The surface this nanobody covers is mostly helix, with a stretch of strand and some loop at its edges. It sets a patch of oily side chains beside a run of acidic ones, and it belongs to SycE, a type III secretion chaperone from Parachlamydia.

Target sequence: MLDNHMKRLAAELELENSMTTETPGVYAFPLSEDIKIYILTISEGIYFECAFAPCPSTRQEELFTQLLLANLFGQGTRGATLGLSEEGKLVKLSQLLENKEDYQLFKNNLEDFINSVDFWSEETLTYNK

Starting nanobody: QVQLVESGGGVVQPGRSLRLSCAASGFDVSSSDMGWYRQAPGKQRELVASISRLIGTTNYADSVKGRFTISRDNSKNTMYLQMNSLKPEDTAVYYCATLRMGMDGGLRADHWGQGTQVTVSS

Predicted complex (target, then binder):
């Protein structure tokens, strides 16, 4: 159902394509020139992922503490999970939406995910001081 | 540099309509959360309508719901507020603004326009 969701979303946004990537079944929603949200179907549902910022060069312990607290208490994540890329160089947000069929739930989740990325992008920048 | 210029205000009779425009420069209107605020004499500015970046989800204050419609035209880089069935209590200076998410998850104004006066009176 993700393919249908992405086609409907692209039509609503007046885009000429469905935001496909070179990898079949993987979509990239453009947040900015440099930041994309990757969206794909897994067995459990629709998976959203965005690596949105480099890890800061200073105050990393303070940031990582905040990321862990946010994951634990749900502060500013709205059901998503904060983490690091596999190499530990990027801060990322990921989320599973278990419902594959409901387009409105898909859009609502994407909206919340965008809002969470926006918030944590700004928050992460404060740690480069 | 972000600039916002409102237009379309004026004096109208109750029950009539106005359309406000917010011409943006320095950014794409679709890439920022945006909204319309109003400030009546002696009152605080209040958010009356907002539109989310990219997806374009709209929200309205209860006092204007069903009468006001926020929209944007990306090709003209302009946001609009269509105000129907105007009432004397809609009299205010109307401001367009870019919005940013605050610590509480709510939206806060970031950049402001200069404002345009709307007066609804017999």
């Amino acid at each position: 159902m993700l393919d249908n969701h992405m086609k409907r979303l692209a039509a609503e946004l007046e885009l000429e394509n469905s935001m496909t990537t070179e990898t079949p079944g993987v979509y990239a929603f453009p947040l900015s020139e440099d930041i994309k949200i990757y969206i794909l179907t897994i067995s459990e549902g629709i998976y959203f992922e965005c690596a949105f910022a480099p890890c800061p060069s200073t105050r990393q312990e303070e940031l990582f503490t905040q990321l862990l607290l946010a994951n634990l208490f749900g502060q500013g994540t709205r059901g998503a999970t904060l983490g690091l890329s596999e190499e530990g160089k990027l801060v990322k947000l990921s989320q599973l939406l278990e419902n594959k069929e409901d387009y409105q739930l898909f859009k609502n989740n994407l909206e919340d995910f965008i809002n969470s990325v926006d918030f944590w992008s700004e928050e992460t920048l404060t740690y480069n001081k | 540099q972000v600039q916002l210029v409102e237009s379309g205000g004026g004096v109208v009779q109750p029950g009539r309509s106005l359309r406000l425009s917010c011409a943006a420069s320095g950014f794409d209107v679709s890439s920022s959360d945006m909204g319309w605020y109003r400030q009546a004499p002696g009152k605080q500015r209040e958010l009356v309508a907002s539109i989310s970046r990219l997806i374009g989800t709209t929200n309205y204050a209860d006092s204007v719901k069903g009468r006001f419609t926020i929209s944007r035209d990306n090709s003209k880089n302009t946001m609009y507020l269509q105000m129907n069935s105007l009432k004397p209590e809609d009299t205010a200076v109307y401001y367009c603004a870019t919005l940013r998410m605050g610590m509480d998850g709510g939206l806060r104004a970031d950049h402001w326009g200069q404002g345009t006066q709307v007066t609804v009176s017999s």

Numbering runs sequentially along each chain, without an antibody scheme. At the outset, the binder's CDR2 loop lies against target F29, L31, E111 and I114, while CDR3 reaches target N115, F119 and E122. Each round makes replacements in the incumbent, the best binder so far, and is judged against it. All structures and effects here come from computer predictions, and none is measured.

## Round 1: positions 52, 57 and 100

What happens with S to K at position 52, T to N at position 57 and R to H at position 100?

Result: The combination is expected to hurt. In the incumbent, S52 hydrogen-bonds to target E111, T57 grazes the same glutamate, and R100 forms a salt bridge with target E122. The variant cannot be placed reliably, so its contacts are unknown, though a mostly neutral histidine would plausibly weaken that bridge.

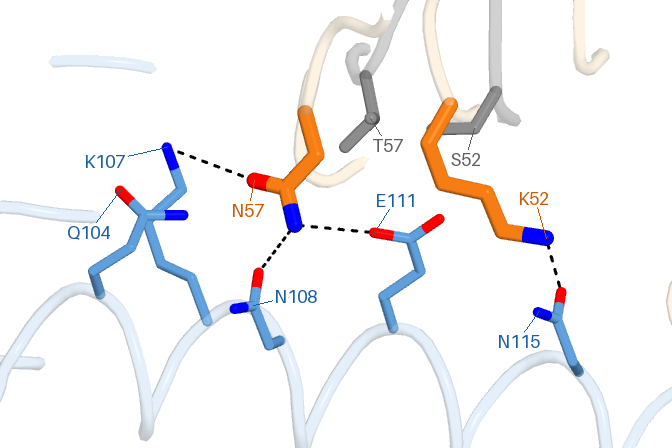
T to N at position 57 and S to K at position 52, with old side chains gray, new ones orange, and target residues including K107 and E111 blue. In every panel, a dashed line is a polar contact in that particular model; the text goes by what most predictions agree on, which may be fewer bonds.

## Round 2: positions 53 and 54

How does CDR2 take R to I at position 53 with L to W at position 54?

Result: These replacements are expected to hurt. Binder R53 pairs with target D118 and hydrogen-bonds to the backbone of target L31, while binder L54 rests on target F29 and L31. Isoleucine can make neither polar link, and tryptophan may be too large, but no dependable pose emerges to check this.

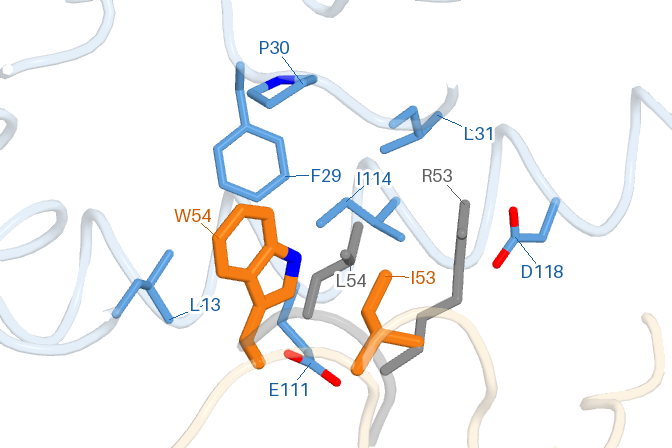
R to I at position 53 and L to W at position 54, overlaid on the incumbent's pose near target F29, L31 and D118.

## Round 3: positions 54 and 101

What about two aromatic rings, L to Y at position 54 and M to W at position 101?

Result: Together, the rings are expected to hurt. They replace a leucine lying on target F29 and L31 and a flexible methionine lying on target N115. Crowding is a reasonable guess, although the variant's position on the target is uncertain.

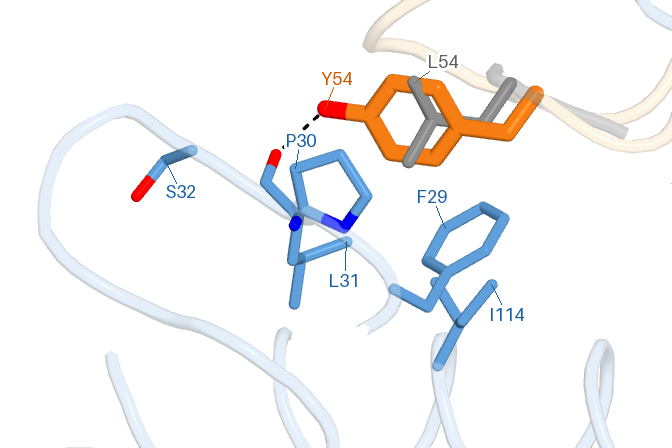
L to Y at position 54, beside target F29, L31 and I114.

## Round 4: positions 53, 57 and 101

What comes of R to N at position 53, T to V at position 57 and M to Q at position 101?

Result: This set is expected to hurt, and it yields no trustworthy complex. Asparagine lacks the charge and reach that binder R53 offers target D118. Glutamine also makes the side chain facing target N115 more polar, so the blame cannot be assigned.

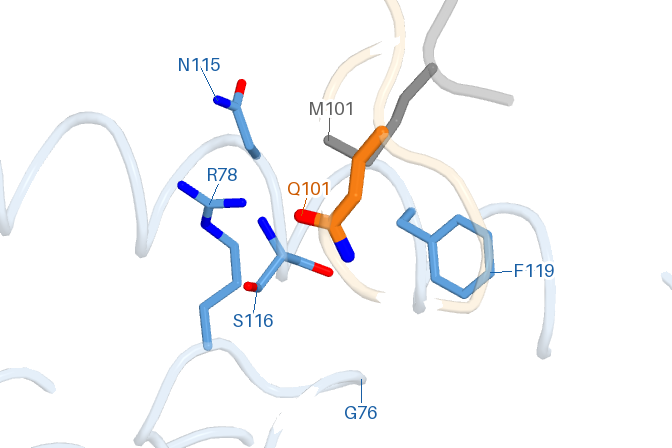
M to Q at position 101, among target G76, N115 and F119.

## Round 5: positions 53, 55 and 102

How do R to Q at position 53, I to L at position 55 and G to S at position 102 fare?

Result: They are expected to hurt. Binder I55 nestles among target F29, L110, E111 and I114, and binder G102 only brushes target F119. With the new arrangement unresolved, removing the charge opposite target D118 is a suspect but no more.

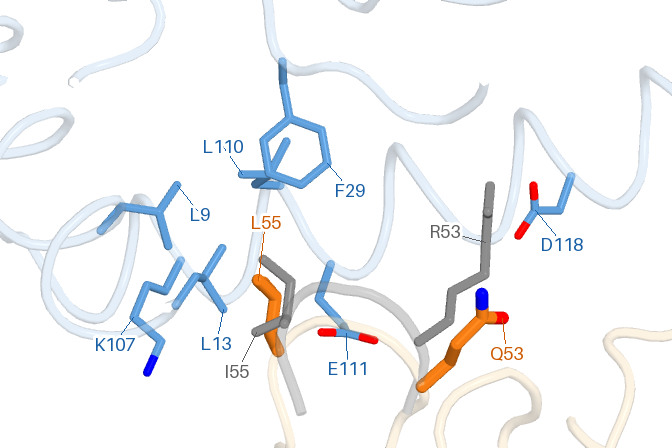
I to L at position 55 and R to Q at position 53, with target F29, L110 and D118.

## Round 6: positions 54 and 105

What follows from L to W at position 54 and G to W at position 105?

Result: Adding both tryptophans is expected to hurt. Binder L54 already touches target F29 and L31, while binder G105 skims target R78. The variant finds no convincing fit, perhaps because of bulk at either site or the loss of glycine's flexibility in CDR3.

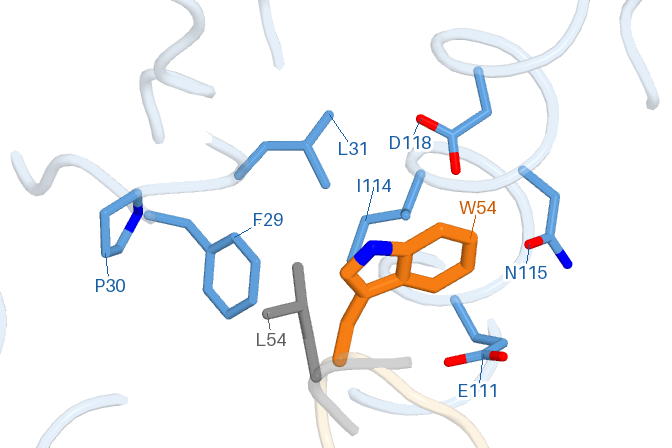
L to W at position 54, near target F29, L31 and I114.

## Round 7: positions 53 and 101

What about R to K at position 53 and M to L at position 101?

Result: Even this conservative pair is expected to hurt, so the starting design remains the incumbent. Lysine keeps the charge but may not reach both target D118 and the L31 backbone as arginine does. Branched leucine may also sit differently on target N115. There is no reliable structure to decide between them.

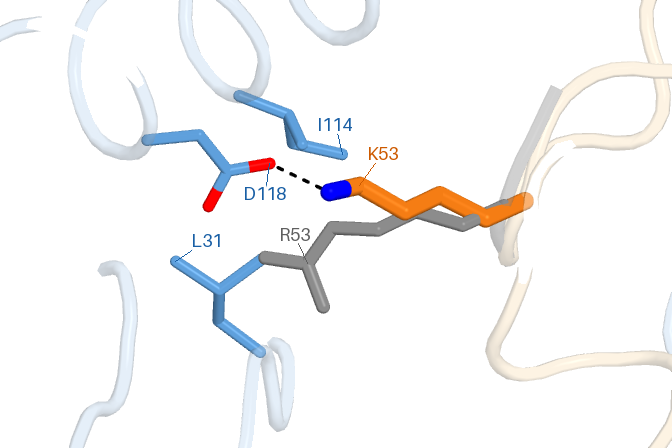
R to K at position 53, with target L31, I114 and D118.

## Round 8: positions 32 and 55

What is the effect of S to R at position 32 with I to L at position 55?

Result: This pair is expected to help a great deal, and both replacements enter the incumbent. Binder L55 touches target F29, L110, E111 and I114, just as isoleucine does, and its neighbour L54 now reaches I114 too. Binder D33 ends up near target E111, an unfavorable meeting of negative charges.

Leucine branches farther from the backbone than isoleucine, which may let the loop settle more snugly. Position 32 makes no lasting target contact before or after, but an indirect contribution remains possible.

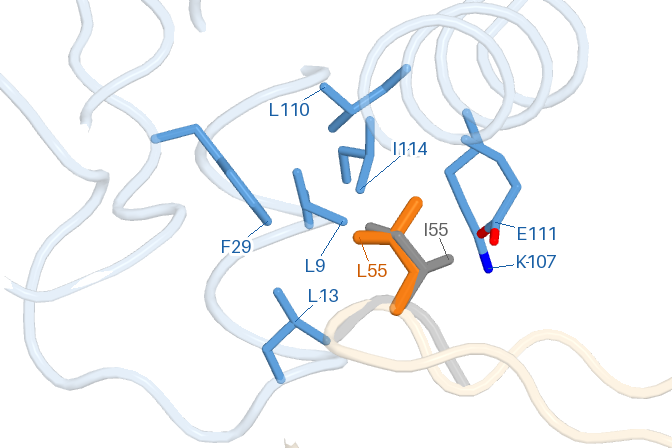
I to L at position 55, among target F29, L110, E111 and I114.

## Round 9: positions 55 and 100

How does the new incumbent respond to L to I at position 55 and R to H at position 100?

Result: The change is expected to hurt. Binder H100 loses the salt bridge to target E122. Binder I55 keeps the same partners, but L54 slips off target I114 and M101 off target F119. This fits a preference for leucine at 55, a positive charge at 100, or both.

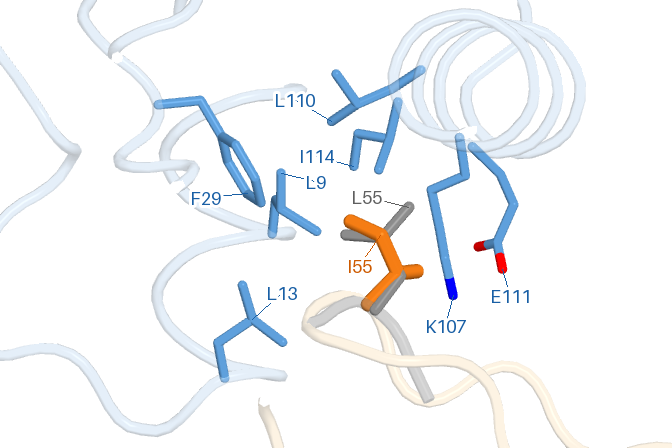
L to I at position 55, facing target F29, L110 and I114.

## Round 10: positions 57 and 100

What do T to N at position 57 and R to K at position 100 bring?

Result: They are expected to make little difference, and the incumbent stays. Binder T57, which by now hydrogen-bonds to target E111, gives way to an asparagine that bonds to both E111 and target K107, including its backbone. Binder K100 preserves the bridge to target E122. Elsewhere, binder S52 gains packing against target E111, and M103 trades target Q75 for W120. Added contacts do not guarantee a better prediction.

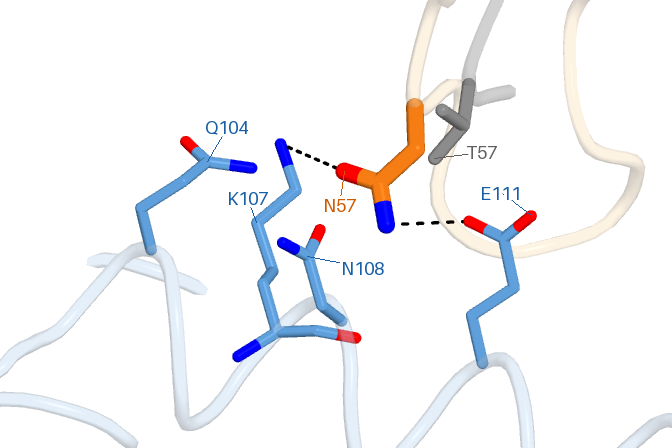
T to N at position 57, beside target K107 and E111.

## Round 11: positions 55 and 101

What happens with L to Y at position 55 and M to Y at position 101?

Result: The tyrosines are expected to hurt badly. In the incumbent, L55 occupies the patch around target F29 and I114, and M101 lies along target G76, N115 and F119. Rigid rings with polar tips may not fit these spaces, and the variant has no well-defined placement.

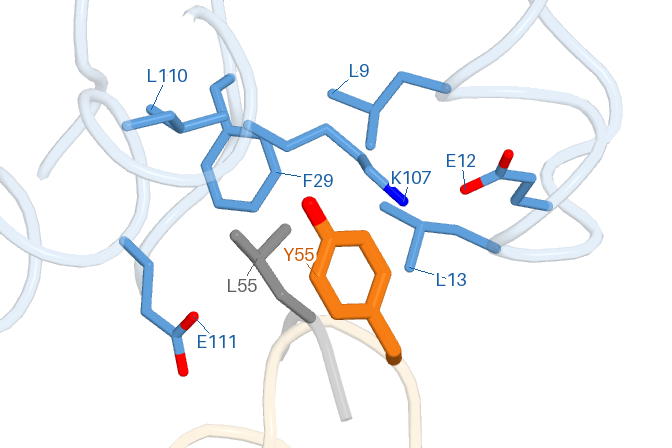
L to Y at position 55, near target L9, F29 and L110.

## Round 12: positions 33, 102 and 103

How about D to N at position 33, G to A at position 102 and M to R at position 103?

Result: The trio is expected to help greatly, and all three carry forward. Binder N33 removes the repulsion with target E111 and hydrogen-bonds to target N115. Binder R103 keeps methionine's packing against target Q75 and F119 and its backbone bond to G76, while adding a hydrogen bond to Q75 and a salt bridge to target E123.

Binder A102 still only grazes target F119, and M101 loses its contact there. A better charge match to the acidic helix is the likely reason for the gain, though the individual shares are unknown.

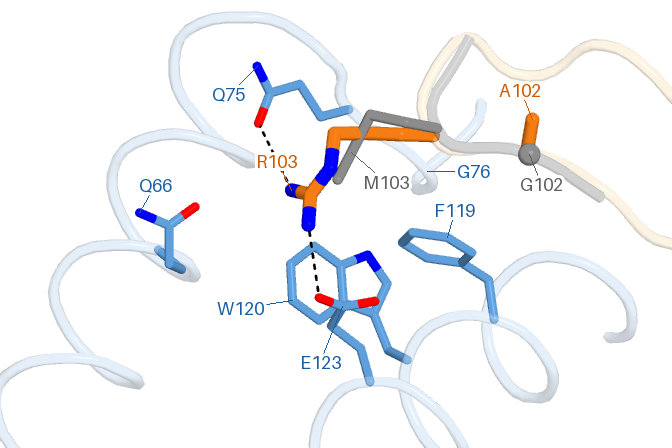
M to R at position 103 and G to A at position 102, with target Q75, F119 and E123.

## Round 13: positions 54, 55 and 103

What comes of L to F at position 54, L to K at position 55 and R to L at position 103?

Result: This is expected to hurt severely, leaving no credible pose. Judging from the incumbent, lysine would bring a charge into the oily patch at target F29, L110 and I114. Leucine at 103 could not keep the polar links to target Q75 and E123.

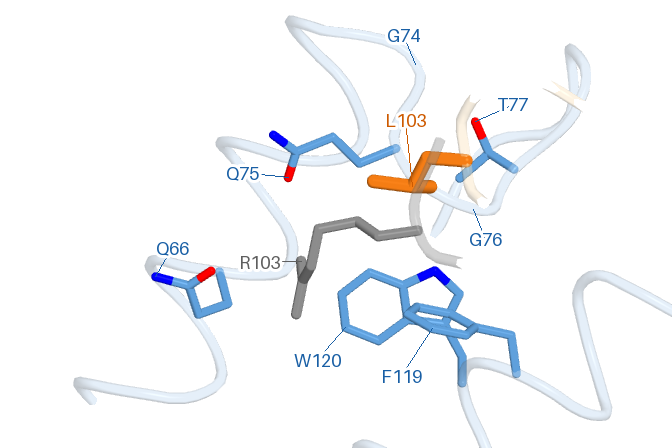
R to L at position 103, overlaid on the incumbent's pose near target Q75, G76 and F119.

## Round 14: positions 52 and 103

How do S to K at position 52 and R to H at position 103 play out?

Result: They are expected to hurt a lot. Binder K52 exchanges serine's hydrogen bond to target E111 for packing and bridges to target D112, but it also approaches the positive target R78. Binder H103 hydrogen-bonds to target E123, without the salt bridge or the links to target Q75 and G76.

CDR2 appears to shift: L54 leaves target F29 and L31, while L55 picks up target L13 and K107. The new salt bridge seems poor compensation for these disruptions.

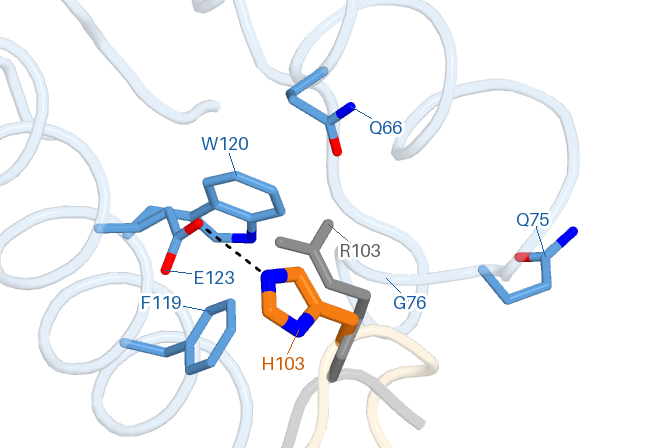
R to H at position 103, beside target Q75, F119 and E123.

## Round 15: positions 53 and 102

What about R to F at position 53 with A to P at position 102?

Result: The pair is expected to hurt substantially. Phenylalanine cannot reproduce the salt bridge from binder R53 to target D118. Binder A102 hardly meets target F119, but proline could bend the loop between M101 and R103. Both ideas are inferences, since the modelled complex is too uncertain to read.

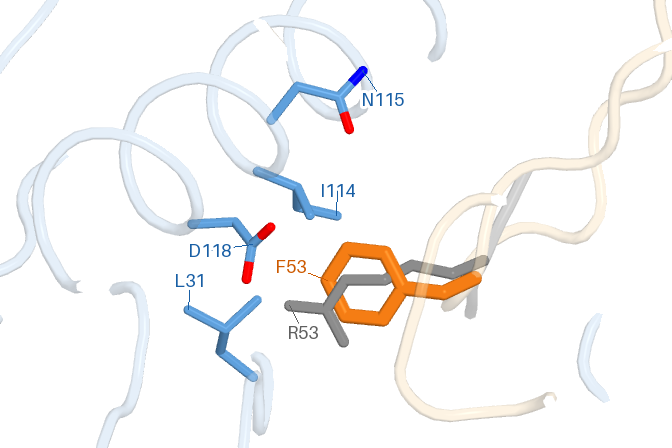
R to F at position 53, near target L31, I114 and D118.

## Round 16: positions 54, 55 and 103

What follows from L to V at position 54, L to H at position 55 and R to K at position 103?

Result: Taken together, these are expected to hurt heavily, and no clear docking emerges. Valine may fall short of target F29 and L31, histidine brings polarity to the oily patch, and lysine may not span target Q75 and E123 as arginine does.

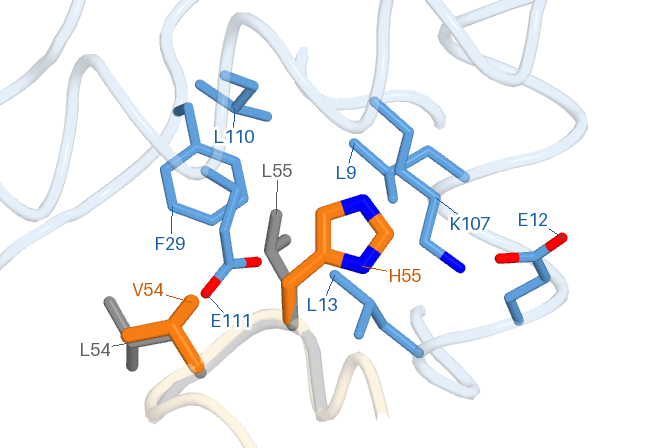
L to H at position 55 and L to V at position 54, overlaid on the incumbent's pose near target L13, F29 and L110.

## Round 17: positions 57 and 100

What do T to N at position 57 and R to K at position 100 do in the present incumbent?

Result: This time they are expected to help, and both are kept. Binder N57 retains threonine's hydrogen bond to target E111 and also bonds to and leans on target K107. Binder K100 holds the bridge to target E122. In CDR2, R53 gains contact with target I114 and L55 with target L9, while S52 swaps its hydrogen bond to E111 for packing.

The same pair is neutral in round 10, so its value appears to depend on the replacements from round 12.

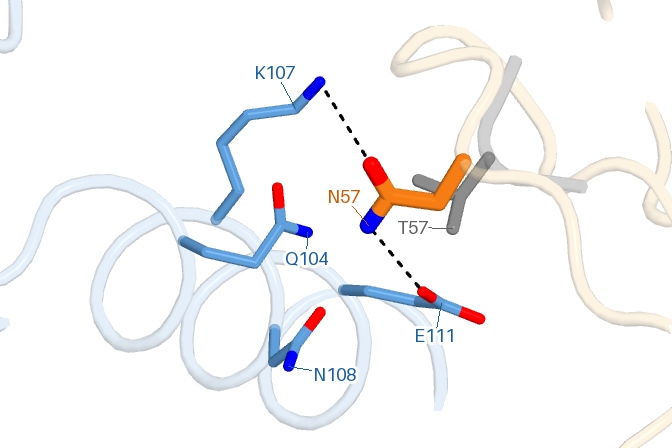
T to N at position 57, with target Q104, K107, N108 and E111.

## What this target wants

The best design comes from round 17 and is predicted to be far better than the start. It carries R32, N33, L55, N57, K100, A102 and R103.

Final nanobody: QVQLVESGGGVVQPGRSLRLSCAASGFDVSSRNMGWYRQAPGKQRELVASISRLLGNTNYADSVKGRFTISRDNSKNTMYLQMNSLKPEDTAVYYCATLKMARDGGLRADHWGQGTQVTVSS

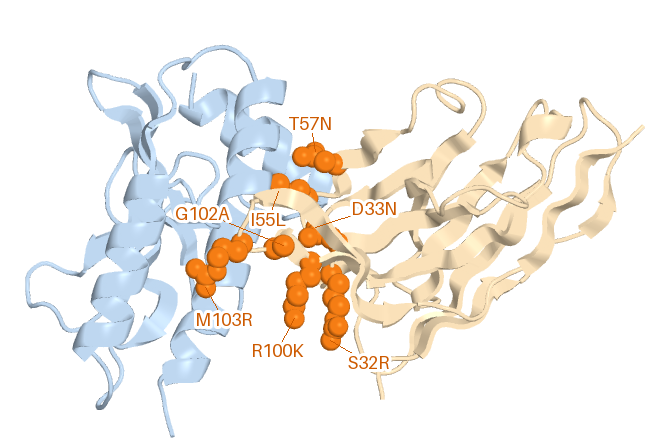
The whole final complex, with the target pale blue, the binder pale orange and side chains that differ from the start as orange spheres.

The predictions favor leucines at binder positions 54 and 55, covering the oily patch of target L9, F29, L31, L110 and I114. They also favor keeping flexible M101 against target G76, R78, N115 and S116.

Along the acidic helix, the favored pattern is positive charge in specific places: binder R53 opposite target D118, lysine or arginine at 100 opposite E122, and R103 opposite E123. Around target E111, compact neutral polar residues fare best, namely binder N33, S52 and N57.

The predictions argue against aromatic rings at 54, 55 or 101, charged or polar side chains at 55, lysine at 52, histidine at 100, and giving up arginine at 53 or 103. Every round changes several residues at once, so these preferences describe combinations, and a neutral pair can be worth trying again once the rest of the interface changes.